The starting design was an antibody Fv that sat across the strands and an adjoining loop of a capsid protein from Bacillota, touching it with both the heavy and light chains. All structures and effects on binding described here came from computational prediction, not from experiments.

Target sequence: MRLPQVDPKLCNQSVHIELVTGETDNWDKPITKPYDVEKCVVQPQTIYSGDNNNRAIVANAVVFLYAGITTPIPKLDRDKVGSVLIFEDKRYTITKIVDNRNPYSNELWSYELEAL

Starting design: VH: QVELVQSGAEVKKPGESLKISCKGSGYSLTYSWVGWVRQAPGKGLEWMGIIYLDDSKIRYSPSFQGQVTISADKSISTAYLQWSSLKASDTAMYYCATSRNYSVLLIYWGQGTLVTVSS VL: DIALTQPASVSGSPGQSITISCTGTSSDFGEHSLISWYQQHPGKAPKLMIYDVDIRASGVSNRFSGSKSGNTASLTISGLQAEDEADYYCSSSNLKTRISVFGGGTKLTVL

Structure prediction before any mutation:
Amino acid sequence: MRLPQVDPKLCNQSVHIELVTGETDNWDKPITKPYDVEKCVVQPQTIYSGDNNNRAIVANAVVFLYAGITTPIPKLDRDKVGSVLIFEDKRYTITKIVDNRNPYSNELWSYELEAL
Amino acid sequence: QVELVQSGAEVKKPGESLKISCKGSGYSLTYSWVGWVRQAPGKGLEWMGIIYLDDSKIRYSPSFQGQVTISADKSISTAYLQWSSLKASDTAMYYCATSRNYSVLLIYWGQGTLVTVSS
Amino acid sequence: DIALTQPASVSGSPGQSITISCTGTSSDFGEHSLISWYQQHPGKAPKLMIYDVDIRASGVSNRFSGSKSGNTASLTISGLQAEDEADYYCSSSNLKTRISVFGGGTKLTVL
């Protein structure tokens, strides 16, 4: 099975990510590492979670980072939930990271970052 | 486009006070660290200190602690560098610089403010 | 004790590669340190070239690369061009204390 190919010309947006390290500074502010991530896709969209009676908004944007196109791509495991993402001067918190891999090679194909 | 605009050049005498400014243009500096860097004529860069605009937490270089005051007004996206009593040795170019957010990395630089202190 | 040491000057011919060193203490290169390189042309503000040892800033040519060994960081410029003639500064930022320091700077001459 092959994953869909993304046209590199469609990946023309940029975000700034402050990637959490799990530690805090002397003022209890998160210690982060900065990344200016280029050639990604940002889709504003509202994502809900919960049952029919208890829905909550869990994202207002989804950011797509594609291996071989987006640069740089930081390593984004579950420990990186809570990182800050800046797009068009709006500040988001990354709430979920989806790691999509090529099922034949197990290499990263893309990240999907849900941000609120 | 991120742009930092600094106040204009100053010519002062020893003992005078001075406050120079650094304003973000087209974006808010509220969730940004803004740093100040000094460069005396013909000399290298000296890191002076940094401020987080949202809560005004400040860190000074040990060399500049007690020598200057860093402050901010987040409502107008402006950071300040201030002297209560200038010395001739304060003659230098003063840059402000920031990252877009929580980083202490100096990505976006102002144009500089030349301060000249002479009798 | 907190100053980063760089050579005062380096030179090279167009097309050559050169390396600028930056040496500090173990605390300058410790667990919470972020090592960066800045380029400054005369009369201009500094420009970030490399951060976190080896990550190129946005828009920086791949002719610029960074590395670290022990308490020494290195900036390598391959394929030297006339516009590379500038002053170069390393910096160490302590992410826990939020205190940074610059090296003394290196004047690069392209001849």

Numbering runs sequentially along each chain, and binder residues are marked heavy or light. Heavy Trp33, Lys57 and Arg59 gathered around target Trp27, while light Lys96 and Arg98 held the same loop. On the strands, both chains leaned against target Pro34.

Round 1 changed heavy tyrosine 102 to glutamate, light tyrosine 51 to aspartate, light serine 58 to histidine and light lysine 96 to glutamine. In that order, the old residues had touched target Val84 and Arg91, Pro34, Glu38, and the loop at Thr24, Asn26 and Ile31. The modelled interaction got far weaker, and no reliable pose emerged. Trading two aromatic rings for acids may have removed useful packing.

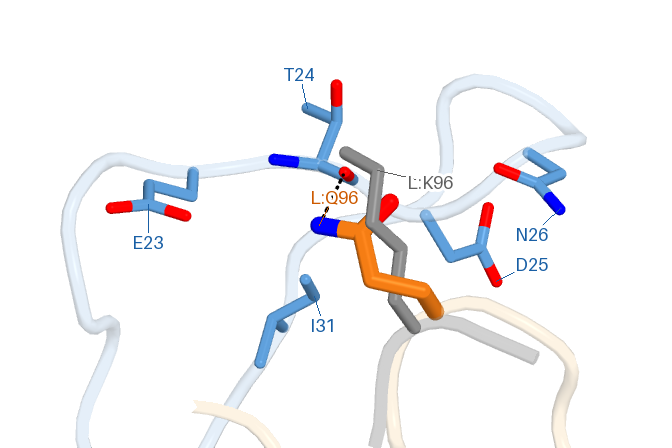
Light lysine 96 (gray) to glutamine (orange), with target residues in blue, including Thr24, Asn26 and Ile31. Dashes in these pictures mark polar contacts in a single prediction; the text goes by what most predictions agree on, which may be fewer bonds.

Round 2 returned to the start and changed light serine 58 to asparagine and light lysine 96 to histidine. The serine had hydrogen-bonded to target Glu38, and the lysine to the backbone of target Thr24 and Asn26. The pair was predicted to diminish binding. The pose was again uncertain, though histidine plausibly lacked lysine's reach along the loop.

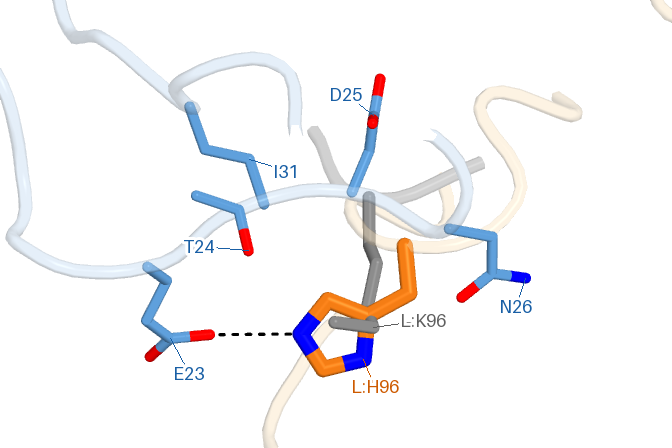
Light lysine 96 to histidine, beside target Thr24, Asn26 and Ile31.

Round 3 changed heavy tyrosine 31 to serine, light leucine 34 to asparagine, light serine 58 to asparagine and light arginine 98 to tyrosine. Their partners had included target Arg91, Pro34, Glu38 and Asp25, respectively. Predicted binding hardly moved, so the start remained the running best. Heavy Ser31 lost contact, but light Tyr98 hydrogen-bonded to target Asp25 and heavy Arg100 gained a salt bridge to target Asp89, perhaps balancing the losses.

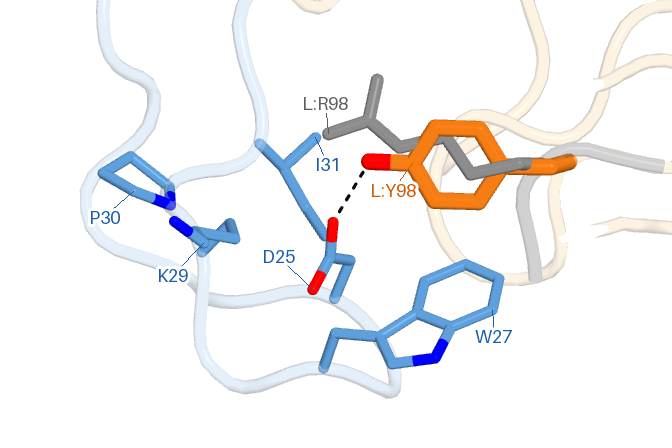
Light arginine 98 to tyrosine, near target Asp25 and Trp27.

Round 4 changed heavy isoleucine 107 to arginine and light arginine 98 to histidine. The isoleucine had only grazed target Asp36, while the old arginine had formed a salt bridge with target Asp25. The modelled interaction got stronger, and this became the running best. Heavy Arg107 formed a salt bridge with target Asp36, and light His98 hydrogen-bonded to target Asp25 while resting on Trp27. Giving an acid a positive partner probably helped, although neither replacement was tested alone.

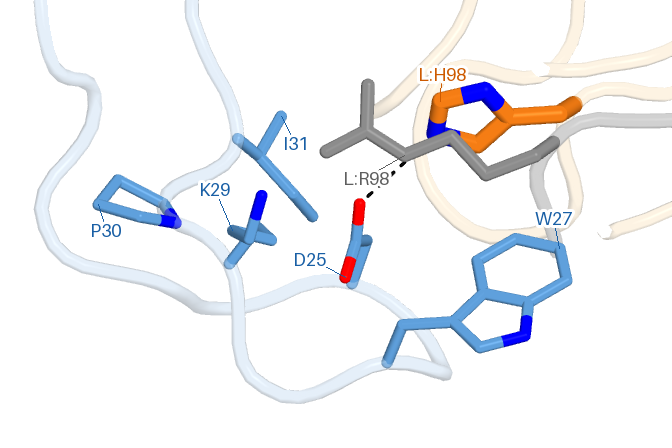
Light arginine 98 to histidine, near target Asp25 and Trp27.

Round 5 changed heavy tyrosine 52 to aspartate and light leucine 95 to glutamine, where the old residues had brushed target Lys29 and rested on Ile31. Predicted binding stayed about level, and the pair was not kept. Heavy Asp52 paired with target Lys29, and light Gln95 bonded to the backbone of target Thr32. These polar contacts may only have repaid the cost of shedding water.

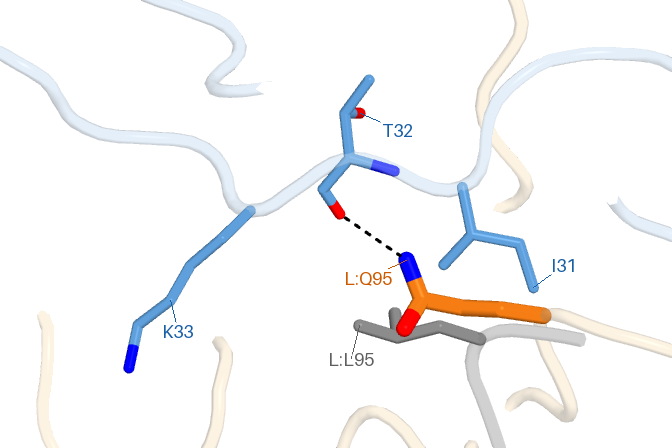
Light leucine 95 to glutamine, with target Ile31, Thr32 and Lys33.

Round 6 changed heavy lysine 57 to proline, heavy arginine 100 to lysine, heavy tyrosine 102 to tryptophan and light leucine 95 to valine. In the running best, these had met target Trp27, Asp89, Asp25 with Lys29, and Ile31. The set was predicted to diminish binding sharply. Heavy Lys100 lost the salt bridge to target Asp89, and heavy Trp102 bonded to the backbone of target Pro30 instead of Asp25. Those shifts, or strain from proline, could have been responsible.

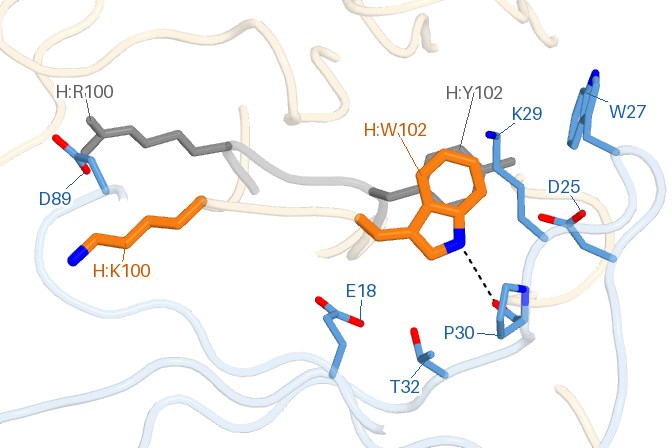
Heavy tyrosine 102 to tryptophan and arginine 100 to lysine, with target Asp25, Lys29, Pro30 and Asp89.

Round 7 changed heavy tyrosine 52 to phenylalanine, light histidine 32 to phenylalanine, light tyrosine 51 to alanine and light serine 58 to lysine. The first had grazed target Lys29, and the others had hydrogen-bonded to target Glu23, Asp36 and Glu38. A weaker modelled interaction followed. Those three bonds disappeared, but new backbone bonds reached target Asp36 and Glu38, so the contacts identified no clear cause.

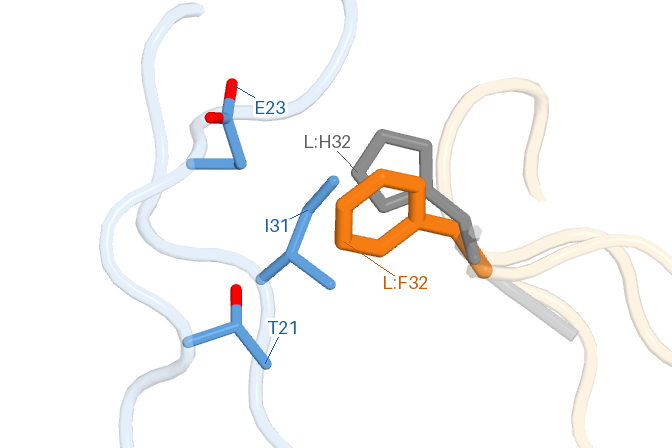
Light histidine 32 to phenylalanine, beside target Glu23 and Ile31.

Round 8 changed light lysine 96 to tryptophan and light histidine 98 to methionine, at positions that had hydrogen-bonded to target Asn26 and Asp25. The modelled interaction got much weaker. The new side chains still lay against target Ile31 and Trp27, but both bonds were gone, suggesting that hydrophobic contact alone did not satisfy this polar loop.

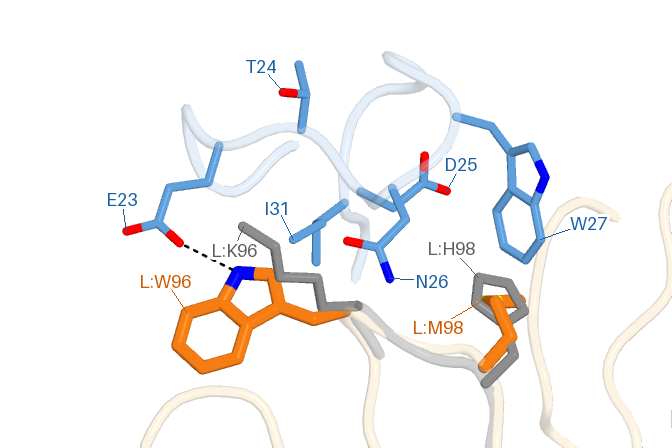
Light lysine 96 to tryptophan and histidine 98 to methionine, with target Asp25, Asn26, Trp27 and Ile31.

Round 9 changed heavy arginine 100 to tryptophan and light histidine 32 to glycine. The arginine had paired with target Asp89, and the histidine had touched target Glu23 and Ile31. Together the replacements were predicted to diminish binding. Heavy Trp100 settled on target His16 and Ile86, while light Gly32 made no lasting contact. The new packing apparently failed to cover what was lost.

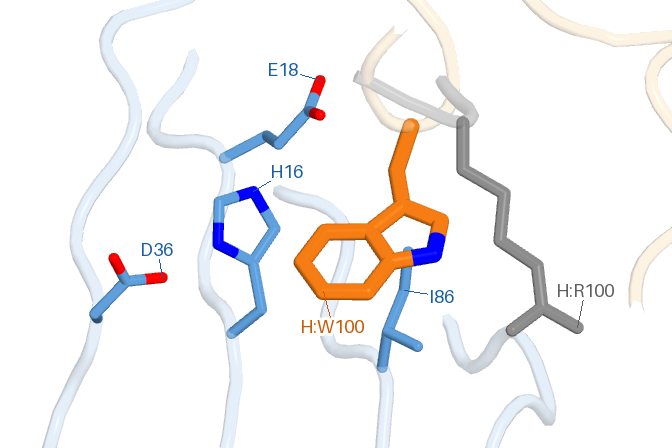
Heavy arginine 100 to tryptophan near target His16 and Ile86, with the old binder overlaid on the new pose.

Round 10 again changed light histidine 32 to glycine, now with heavy arginine 107 to lysine at the salt bridge to target Asp36. The modelled interaction was essentially unchanged, and the running best stood. Lysine preserved the bridge, so either positive side chain seemed adequate. The histidine looked dispensable, which cast suspicion on the tryptophan in round 9.

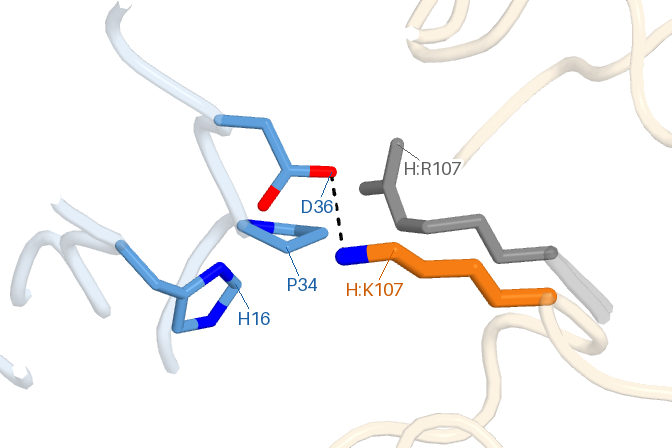
Heavy arginine 107 to lysine, with target His16, Pro34 and Asp36.

Round 11 changed heavy lysine 57 to arginine and light tyrosine 51 to proline. The lysine had rested on target Trp27, and the tyrosine, a framework residue, had touched target Tyr35 and Asp36. This pair was predicted to boost binding and was carried forward. Heavy Arg57 stayed on target Trp27, light Pro51 and heavy Leu105 met target Pro34, and heavy Arg107 gained a hydrogen bond to target His16. Removing the bulky ring may have let the strands seat better.

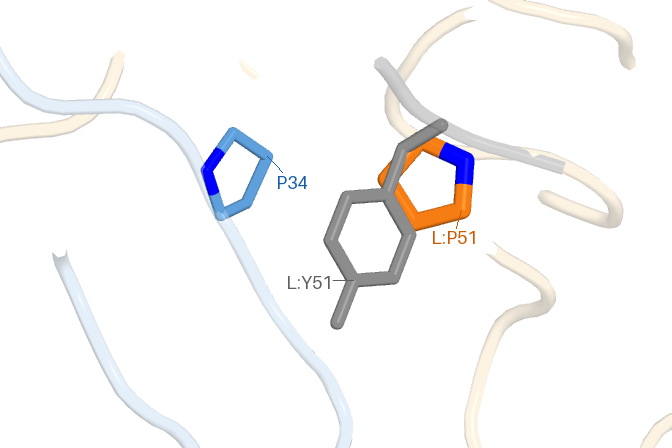
Light tyrosine 51 to proline beside target Pro34, with the old binder overlaid on the new pose.

Round 12 changed light serine 33 to tryptophan and light leucine 34 to tyrosine. The serine's backbone had bonded to target Lys33, and the leucine had covered target Lys33 and Pro34. The modelled interaction became far weaker. Light Tyr34 found the backbone of target Pro34, but the pose shifted and heavy Tyr102 left target Asp25 and Lys29. The two larger rings probably crowded the interface.

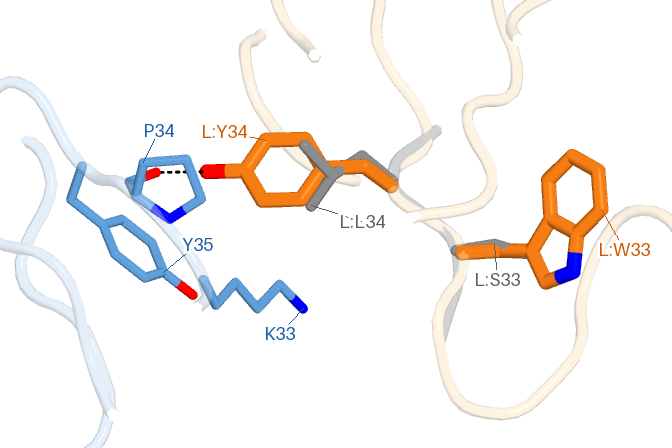
Light leucine 34 to tyrosine and serine 33 to tryptophan near target Lys33 and Pro34, with the old binder overlaid on the new pose.

Round 13 changed heavy asparagine 101 to arginine and light serine 58 to tyrosine. The asparagine had touched target Ile86, and the serine had bonded to target Asp36 and Glu38. Predicted binding diminished greatly. Heavy Arg101 only skimmed the target, and light Tyr58 lay against target Glu38 without either bond. One or both sites likely had too little room.

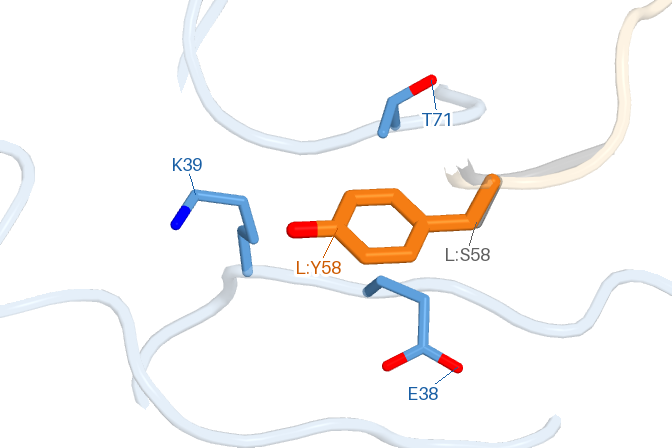
Light serine 58 to tyrosine near target Glu38, Lys39 and Thr71, with the old binder overlaid on the new pose.

Round 14 changed heavy arginine 57 back to lysine, heavy asparagine 101 to glycine, heavy leucine 105 to isoleucine and light proline 51 to alanine. The first two had touched target Trp27 and Ile86, and the other two Pro34. The modelled interaction got stronger, and all four entered the running best. Heavy Lys57 kept its contact, while the other three hardly reached the target. Elsewhere, heavy Tyr27, Tyr31 and Arg100 gained packing against target Asp89, Arg91 and His16, though the Asp89 salt bridge was lost. The benefit may have been indirect, through a better-settled heavy CDR3 loop.

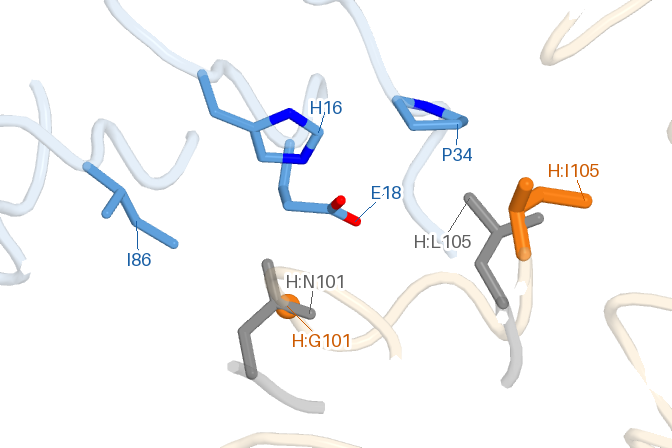
Heavy asparagine 101 to glycine and leucine 105 to isoleucine, with target Glu18, Pro34 and Ile86.

Round 15 changed heavy aspartate 55 to glutamate, heavy lysine 57 to isoleucine, heavy arginine 59 to phenylalanine and light glutamate 31 to aspartate. Both basic residues had lain against target Trp27, and the acids had sat near target Lys29 and Glu23. The set was predicted to diminish binding severely. With no dependable pose, a preference of target Trp27 for long cationic neighbours remained only a possibility.

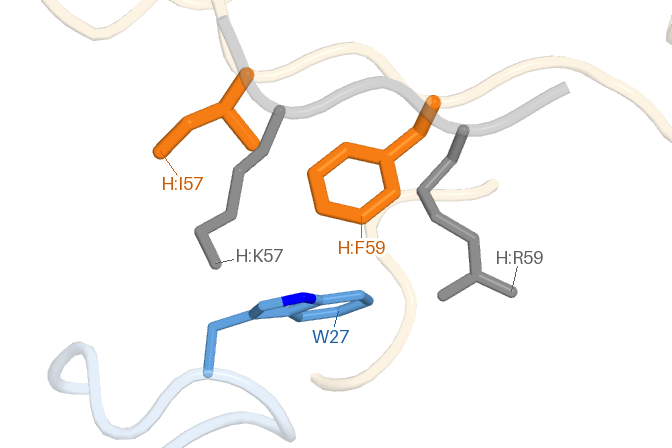
Heavy arginine 59 to phenylalanine and lysine 57 to isoleucine, around target Trp27.

Round 16 changed heavy tyrosine 27 to histidine and heavy serine 103 to phenylalanine. The tyrosine had touched target Asp89, and the serine had hydrogen-bonded to target Glu18 and Thr32. The modelled interaction got far weaker. Heavy His27 still engaged target Asp89, whereas heavy Phe103 lay on target Lys33 and Pro34 without the serine's bonds, making it the likelier cause.

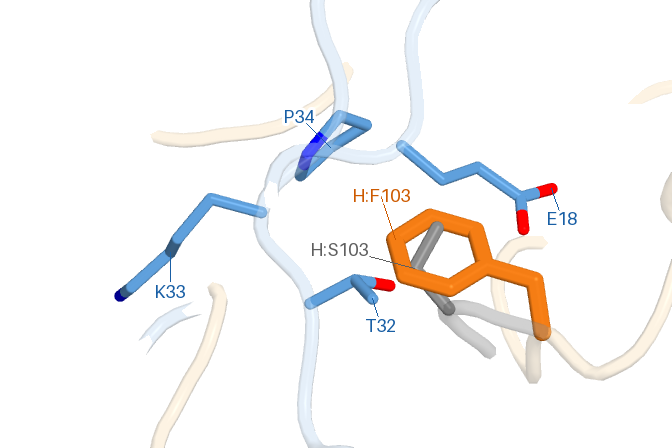
Heavy serine 103 to phenylalanine, with target Glu18, Thr32, Lys33 and Pro34.

Round 17 changed heavy lysine 57 to valine and light lysine 96 to valine. The former had touched target Trp27, and the latter target Thr24, Asn26 and Ile31. A large loss of binding was predicted. Heavy Val57 kept its contact, but light Val96 lost the hydrogen bonds and merely brushed the loop. A short, branched side chain probably fitted poorly there.

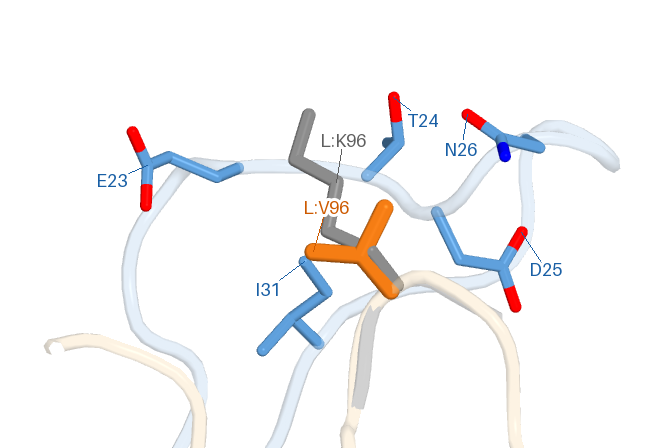
Light lysine 96 to valine, beside target Thr24, Asn26 and Ile31.

The best design overall came from round 14, with a modelled interaction far stronger than the start's and a confidently predicted interface. It differed from the start by heavy Gly101, Ile105 and Arg107, and light Ala51 and His98.

Final design: VH: QVELVQSGAEVKKPGESLKISCKGSGYSLTYSWVGWVRQAPGKGLEWMGIIYLDDSKIRYSPSFQGQVTISADKSISTAYLQWSSLKASDTAMYYCATSRGYSVILRYWGQGTLVTVSS VL: DIALTQPASVSGSPGQSITISCTGTSSDFGEHSLISWYQQHPGKAPKLMIADVDIRASGVSNRFSGSKSGNTASLTISGLQAEDEADYYCSSSNLKTHISVFGGGTKLTVL

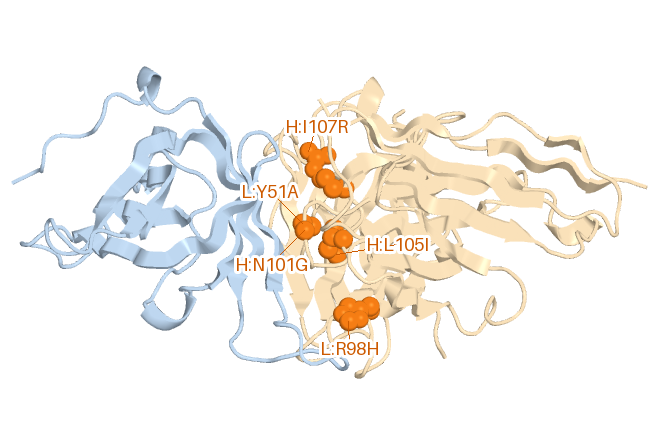
The whole final complex, with the target pale blue, the binder pale orange and side chains that differ from the start as orange spheres.

At the target's loop, the predictions favored lysine at light 96, hydrogen-bonding partners for target Asp25 at light 98 and heavy 102, and long basic side chains at heavy 57 and 59 around target Trp27. On the strands, they favored a positive charge at heavy 107 facing target Asp36, serines at heavy 103 and light 58 facing target Glu18 and Glu38, and small residues at heavy 101 and light 51. They disfavored added bulk at light 33, 34 and 58 or heavy 101 and 103, and hydrophobic replacements at light 96 and 98. Because replacements always came in groups, each single-position preference remained an inference.